# Design review: a helical minibinder for a bacterial cyclic nucleotide-binding domain

The binder covered a long, largely hydrophobic surface formed mostly by helices of its target, a bacterial cyclic nucleotide-binding domain-containing protein. The starting design laid two helices along this surface in a chain of 65 residues.

Target sequence: MIDLLDVPLFRGLDPATARAVAAVFARRTLEPMECLFHQGDQGDSLVVVLDGLLELVQDDSGEDVHLADVGPGRVLGLVSLVDPGPRTATLRALDDAEVAVLDQPTFRKLWDAQGDAAARLHFQLALASIHELRSGHRKLLELLYEPLRDRMPPSDADVAKVQARVYQAGFFR

Starting binder: MSVKEGQQAWINALKEMYDSLKESYERFQSEVAPKIGDEEKVEKLEEAFEEALASLERAIRKLEE

Backbone model:
Amino acid sequence: MIDLLDVPLFRGLDPATARAVAAVFARRTLEPMECLFHQGDQGDSLVVVLDGLLELVQDDSGEDVHLADVGPGRVLGLVSLVDPGPRTATLRALDDAEVAVLDQPTFRKLWDAQGDAAARLHFQLALASIHELRSGHRKLLELLYEPLRDRMPPSDADVAKVQARVYQAGFFR
Amino acid sequence: MSVKEGQQAWINALKEMYDSLKESYERFQSEVAPKIGDEEKVEKLEEAFEEALASLERAIRKLEE
């Protein structure tokens, strides 16, 4: 388990500020194989993984396709707080896991609020966005160019993985 | 630090994300798509890029309102 203070999203905050920001998140535990959300659900929350390993899976013609492992420190749904839309994948726990969730109603109240916690949250969301941009952009480029180097035209599975990474990099959820 | 400064910082970060994804889309269109050779696969990826860019644009607009 990592503390919210140790997640890239909240790195560098003093303890009092970190507790204030953390208080706006709802913590939730998941058992193995429990889904936090399913493909097609309304995506309207930010999710931070605190402990355990989860996976993103997508239904492709009746079969689950594994898209990515999701471990502690990962942030999902940054754009979903502002632009709700259908989740493009299911998030499922692989072992006992803990996540922190910021829902859209709570975010909206903080966006309209005054005070240090609101201001700090917005800055931390900016920092998280830059961090996810750097990580996601590099991985997207790797997936786009790998078939051109060594392989024949990409398979359906290759396309699904790139498509999912585009959605994750574009933060559609 | 003020709430408005925090708000603007996140808006600016989302704009950087938009620009970066648009650059990746342009590279996809110029360097990758011609070599895939399957119009349906190219179209699926173009739709994904366009939807992701549109979502980022909407998010930025909503935050600036």

Binder helix 1 ran from a pocket lined by target Leu78, Phe107, Trp111 and Ala126 out to Tyr145. Helix 2 returned past target Val159, Val166 and Tyr167 to Val82 and Asp83. Below, residues numbered above 65 are the target's, and lower numbers are the binder's unless stated otherwise.

All structures and binding outcomes here were computed, not measured. Each round made several swaps together in the baseline, the best design so far, so explanations involving any one swap are inferences.

## Round 1

G6Y, A9M and M17W, all in helix 1, were together predicted to be harmless, and the baseline stayed. Tyr6 packed on target Phe123 while binder Met1 lost that contact, and Met9 only grazed Ile130. Trp17 left methionine's partner, Leu133, for His137, Leu141 and a hydrogen bond to the Ala169 backbone. Gains and losses may have cancelled.

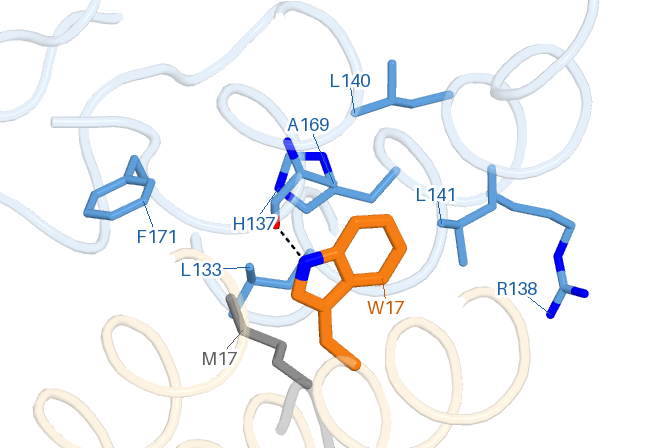
M17W is shown near target Leu133, His137, Leu141 and Ala169, with the old side chain gray, the new one orange and the target's residues blue. Each close-up shows one of several predicted models, with close polar atoms joined by dashes; the description keeps to bonds found in a majority of the models.

## Round 2

Q7H, L21F, R27Y and K62E were computed to be unfavorable and were dropped. His7 added a hydrogen bond to target His122, Phe21 reached Leu140, Val166 and Ala169, and Tyr27 lay against Tyr145 and Leu148. However, Glu62 replaced lysine's salt bridge to Asp83 with a like charge, and binder Val32 lost Tyr145. Those costs probably outweighed the added packing.

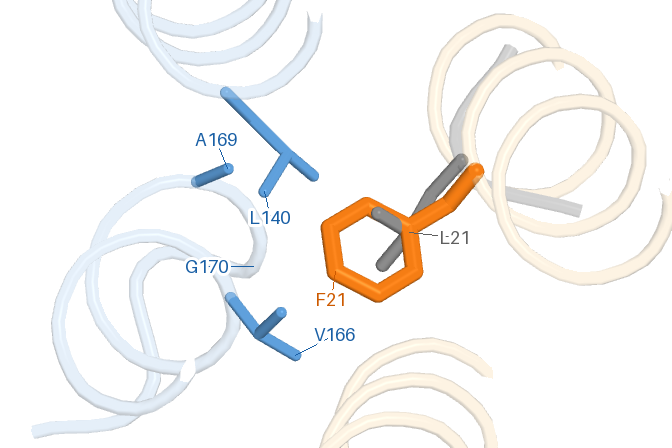
L21F is shown with target Leu140, Val166 and Ala169.

## Round 3

The variant with S2H, E5G, M17Y and L21M was expected to be a much weaker binder and was discarded. No reliable complex emerged, leaving the cause open. Only Met17 had made firm contact, with target Leu133, although glycine at position 5 could also have loosened helix 1.

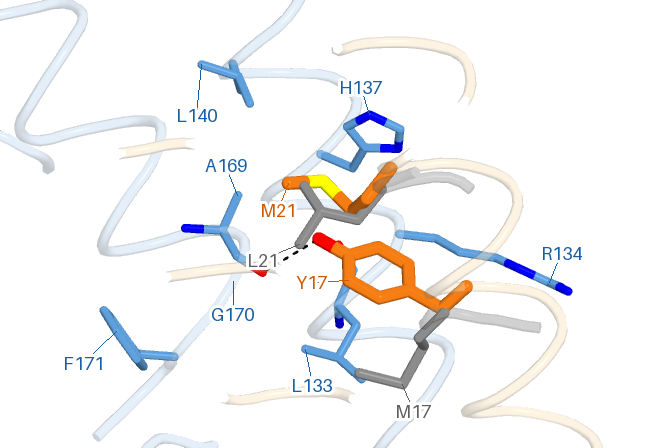
M17Y and L21M are shown near target Leu133, His137, Leu140 and Gly170.

## Round 4

A9G, S20Y, E31Y and L63V were predicted to be very harmful, so the baseline held. The binder's placement became uncertain. Leu63 had packed on target Val82 and Trp111, which a shorter valine might struggle to reach, while the other three positions had contributed little contact.

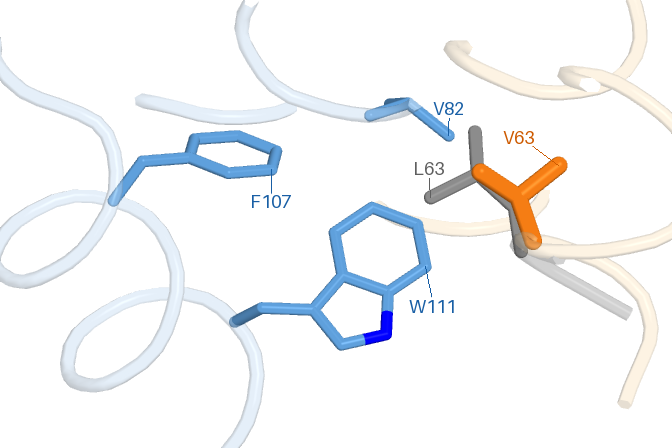
L63V is shown with target Val82, Phe107 and Trp111.

## Round 5

M1L, W10F, R27A and L56Y were expected to enhance affinity, and this design became the baseline. Phe10 kept most of tryptophan's pocket contacts, giving up target Ser129 but adding Val82 and Leu125, which suggested a better fit for the smaller ring.

In helix 2, Leu56 had packed only on Gly170. Tyr56 also reached Val79 and Phe171 and hydrogen-bonded to the Gly170 backbone, using both its ring and its polar character. At the N-terminus, Leu1 extended methionine's Phe123 contact to Ala119 and Arg120. Position 27 barely met Tyr145 before or after.

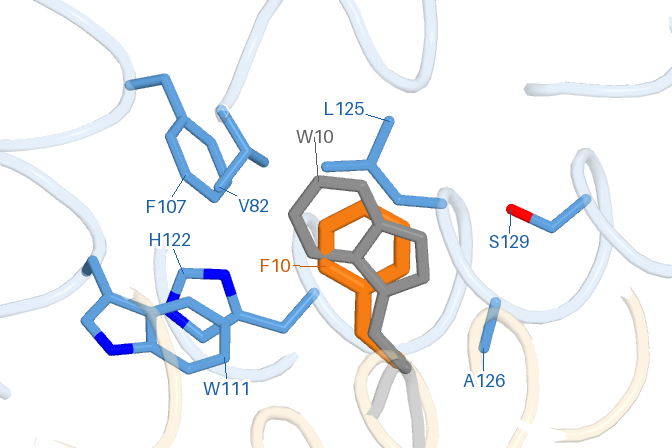
W10F is shown among target Val82, Phe107, Trp111, Leu125 and Ala126.

## Round 6

Combining E31W, V32I, F49I and A59F was computed to be strongly unfavorable, and none was kept. No dependable binding arrangement was found. Glu31 had hydrogen-bonded to target Tyr145, Val32 and Phe49 had shared Leu144, and Ala59 had sat against Val82. Larger side chains at 31, 32 or 59 may have crowded these sites.

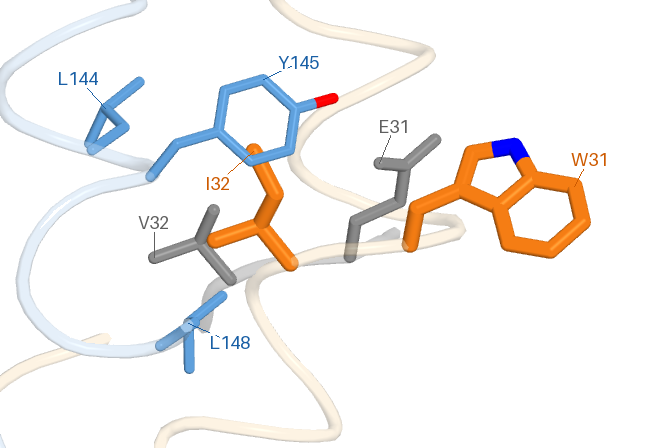
V32I and E31W are shown beside target Leu144, Tyr145 and Leu148.

## Round 7

L21V, E51A, A59Y and K62Q were expected to reduce affinity sharply and were rejected. Tyr59 reached beyond target Val82 to Leu78 and Val79, but binder Tyr56 lost Val79, as though the rings competed for space. Ala51 gave up the hydrogen bond to Tyr167, neutral Gln62 lost the Asp83 salt bridge, and Val21 made no lasting contact.

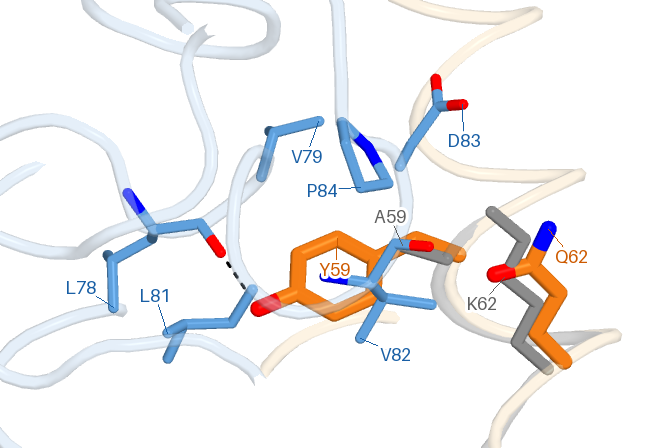
A59Y and K62Q are shown near target Leu78, Val79, Val82 and Asp83.

## Round 8

With S2W, F10W, Y56W and R58K, the design was expected to be a far weaker binder, leaving the baseline unchanged. Trp10 gained hydrogen bonds to target Ser129 and the Leu125 backbone but lost Leu78. Trp56 lost Phe171 and the bond to Gly170. Trp2 engaged Asp116, Ala119 and Phe123, apparently displacing binder Leu1, while Lys58 preserved the Asp83 salt bridge. The bulkier rings seemed to cost more than they brought.

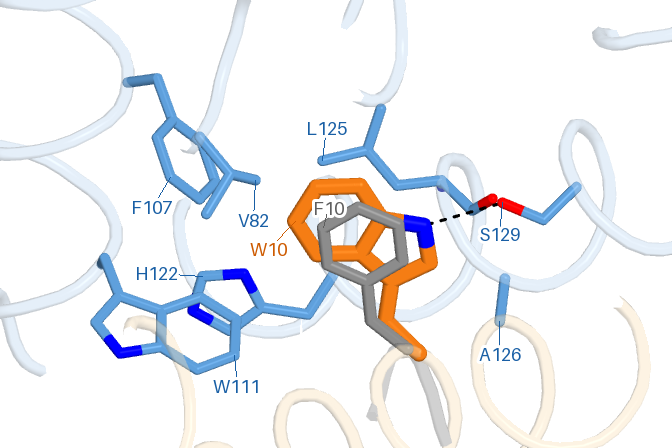
F10W is shown among target Phe107, Trp111, Leu125 and Ser129.

## Round 9

E16L, S20T and A52I were predicted to be helpful and were carried into the baseline. Leu16 packed on target Leu133, whereas glutamate had lain on Ile130. Thr20 traded serine's hydrogen bond to His137 for packing on Leu133 and His137. Ala52 had barely reached Val166, but Ile52 met Tyr167 and Phe172. Modest additions of nonpolar bulk plausibly filled gaps along both helices, even though binder Phe49 lost Leu144.

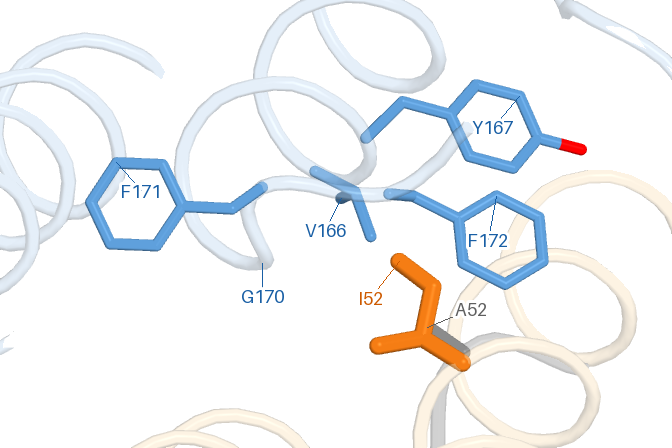
A52I is shown with target Val166, Tyr167 and Phe172.

## Round 10

E31R, R58Y and K62V were computed to be highly unfavorable and went no further. Arg31 lost glutamate's hydrogen bond and packing with target Tyr145. Tyr58 and Val62 still touched Asp83 and Val82, respectively, but neither could form a salt bridge. Leaving Asp83 without its positive partners was a likely cost, despite removing the nearby like charges of binder Arg58 and target Arg173.

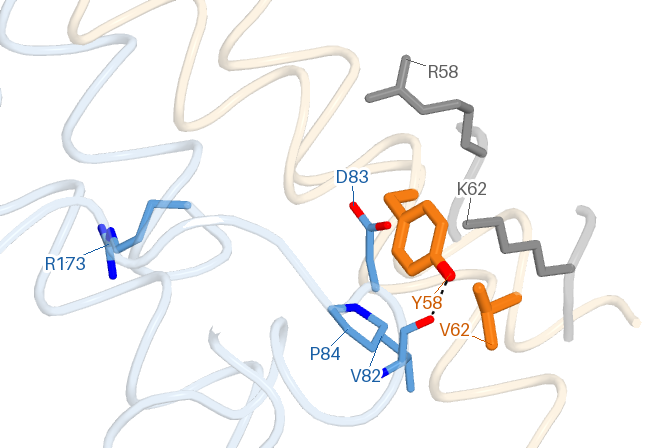
R58Y and K62V are shown near target Val82, Asp83 and Arg173.

## Round 11

F10I, K35M, E51V and Y56Q were expected to reduce affinity, and the baseline remained. Ile10 retained target Phe107 and Trp111 and picked up His122, but lost Leu78, Val82, Leu125 and Ala126, apparently underfilling the pocket. Gln56 lost tyrosine's packing and its bond to Gly170, and Val51 lost the bond to Tyr167. Position 35 moved from Met152 to Leu148.

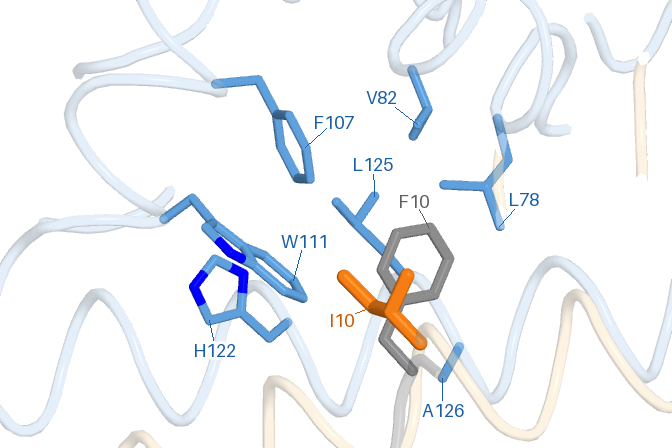
F10I is shown among target Leu78, Phe107, Trp111 and His122.

## Round 12

The swaps L1H, V3N and M17K were predicted to be harmful and were set aside. His1 kept only target Phe123. Asn3 exchanged valine's packing on Gln114 and Ala119 for hydrogen bonds to His122 and the backbone of Trp111 and Ala113. Met17 had nestled among Leu78, Ser129, Leu133, Gly170 and Phe171, whereas Lys17 only brushed Leu133. This mostly nonpolar site probably suited a charge poorly.

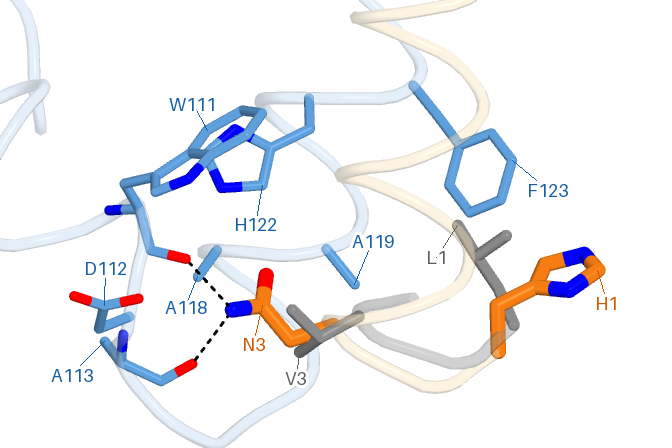
V3N and L1H are shown near target Trp111, Ala113, Ala119, His122 and Phe123.

## Round 13

Q7M, A13W and Y56V gave what was expected to be a much weaker binder, which was not retained. Its position on the target could not be established. Ala13 had fitted against target Ala126 and Ile130, where tryptophan might lack room. Met7 and Val56 also lacked the polar side chains of residues that had bonded to the Trp111 and Gly170 backbones.

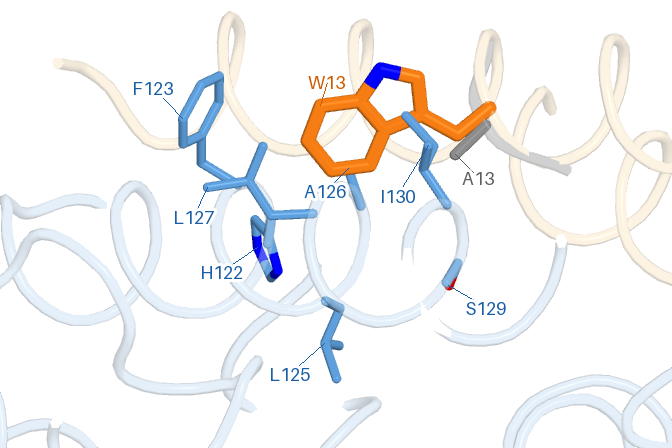
A13W is shown near target Ala126 and Ile130, with the variant laid onto the earlier design's pose.

## Round 14

L1F, F10M and K62M were predicted to be severely harmful and were abandoned. Without a trustworthy complex, no new contacts could be assigned. Flexible methionine may have filled the pocket by target Trp111 less well than a ring, and Met62 could not pair with the charge of Asp83. Phe1 replaced the leucine that had covered Ala119, Arg120 and Phe123.

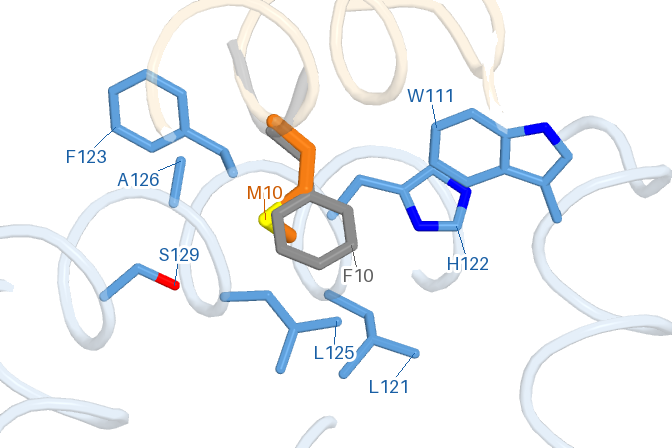
F10M is shown near target Trp111, Leu125 and Ala126, with the variant laid onto the earlier design's pose.

## Round 15

Q7K, S24T, K35Q and E51D were computed to be favorable, making a new baseline. Thr24 kept serine's hydrogen bond to target His137 and added packing on Leu140, as its extra methyl group would allow. Asp51 exchanged contacts with Tyr167 and Phe172 for a salt bridge to Arg173, perhaps offsetting the positive charge near binder Arg58. Lys7 preserved glutamine's contacts with Trp111 and His122, and position 35 shifted from Met152 to Leu148.

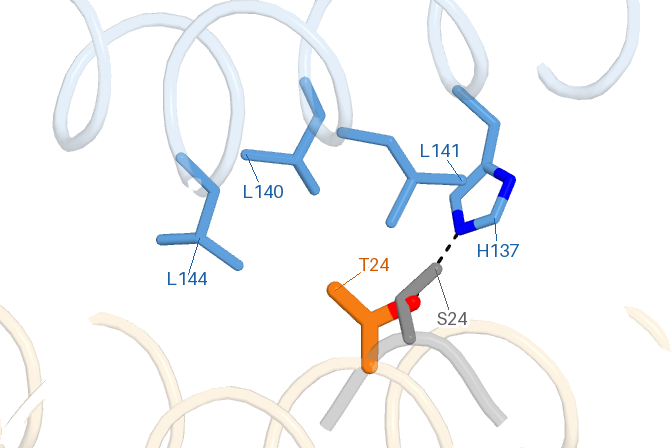
S24T is shown with target His137 and Leu140.

## Round 16

A large drop in affinity was expected from F10V, K44H and R58Y, so they were left out. Val10 touched only target Trp111 and His122, leaving much of the pocket without its contact. His44 lost the salt bridge to target Asp60, and Asp83 lost its bridges to both binder positions 58 and 62. Poorer packing and charge pairing could both have contributed.

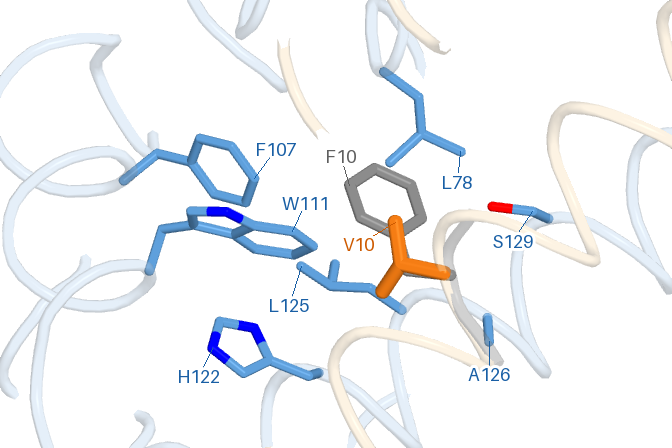
F10V is shown among target Leu78, Phe107, Trp111 and His122.

## Round 17

T24N, V32W, A48V and A59Y were computed to be very unfavorable, and the baseline stood. The binder had no convincing placement. Thr24 had bonded to target His137, Val32 had fitted against Leu144, Tyr145 and Leu148, Ala48 against Val166 and Tyr167, and Ala59 against Val82. Enlarging the last three may have prevented close approach.

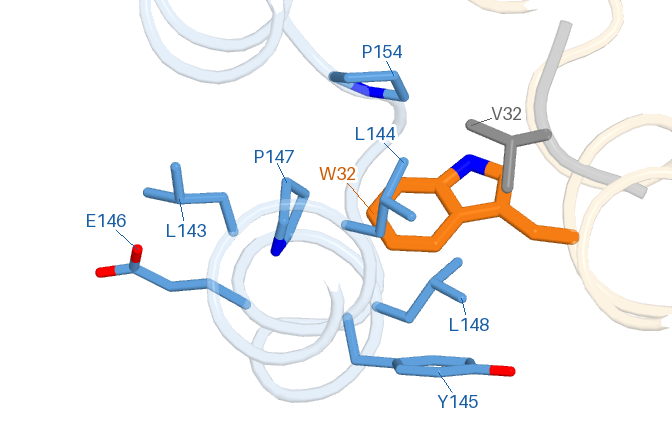
V32W is shown near target Leu144, Tyr145 and Leu148.

## Round 18

L16I, Q35M, F49M and L63I were predicted to be strongly harmful and were not adopted. Ile16 shifted from target Leu133 to Ile130, while Met35, Met49 and Ile63 kept their predecessors' partners. Elsewhere, binder Asp51 lost its bridge to Arg173 and Lys62 its packing on Val82. These small changes did not readily explain so large an effect.

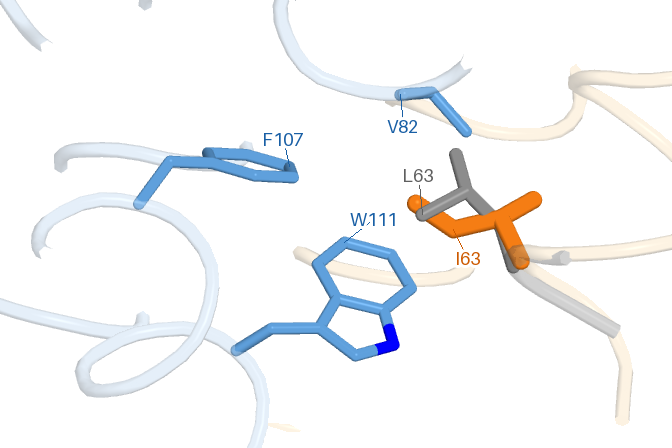
L63I is shown with target Val82, Phe107 and Trp111.

## Round 19

S2G, F10Y and A48G yielded a design expected to be a weaker binder, and the baseline was kept. Tyr10 hydrogen-bonded to the backbone of target Leu78 but lost packing on Leu78 and Val82, suggesting that the hydroxyl disturbed the fit. Gly48 barely met Val166 and Tyr167, where alanine had packed. Gly2 remained peripheral, though binder Leu1 lost Ala119.

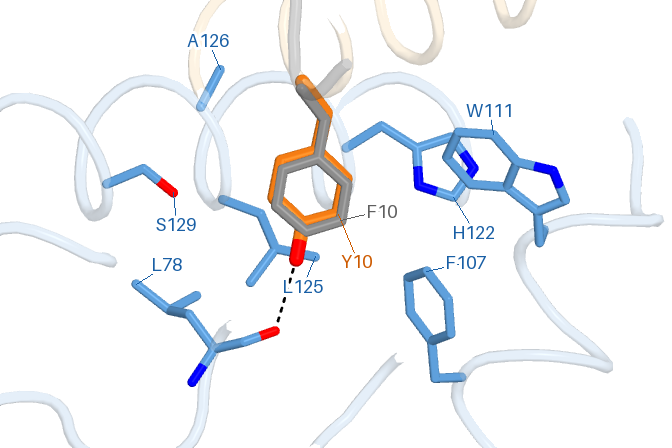
F10Y is shown among target Leu78, Phe107, Trp111 and Leu125.

## The best design

The design from round 15, which also carried the swaps of rounds 5 and 9, was the best overall. It was expected to be a far stronger binder than the start, with a confidently modelled interface.

Final binder: LSVKEGKQAFINALKLMYDTLKETYEAFQSEVAPQIGDEEKVEKLEEAFEDILASYERAIRKLEE

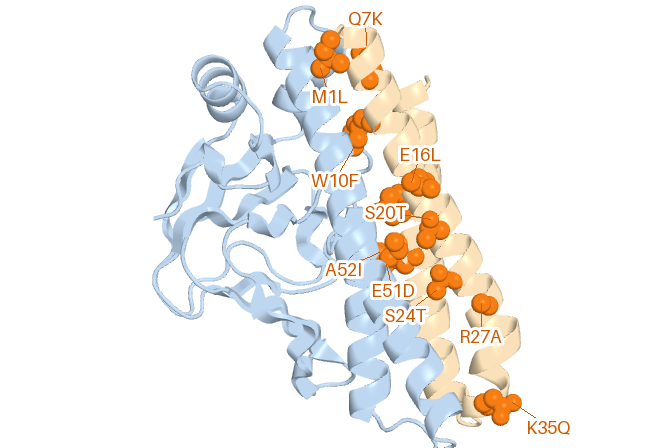
The final complex is shown with the target pale blue, the binder pale orange and the side chains that differ from the start as orange spheres.

## What this target wants

The predictions favored phenylalanine at binder position 10, in the pocket around target Leu78, Phe107 and Trp111, and tyrosine at 56, packing on Val79 and bonding to the backbone at Ala169 or Gly170. Every set that replaced either fared worse. They also favored nonpolar residues at 1, 3, 16, 17, 52 and 63, and threonines at 20 and 24 beside His137. Binder Leu45 and Phe49 covered the stretch from Val159 to Val166 throughout the retained designs.

Around this core, the favored designs paired binder Arg58 and Lys62 with Asp83, Asp51 with Arg173, Glu31 with Tyr145, and Lys41 and Lys44 with target Asp156 and Asp60.

The predictions argued against bulky rings at 13, 32 and 59, a charge at 17, glycine in the helices and loss of the positive charges near Asp83. No swap was tested alone, so the patterns repeated at 10, 56, 59 and 62 carried the most weight.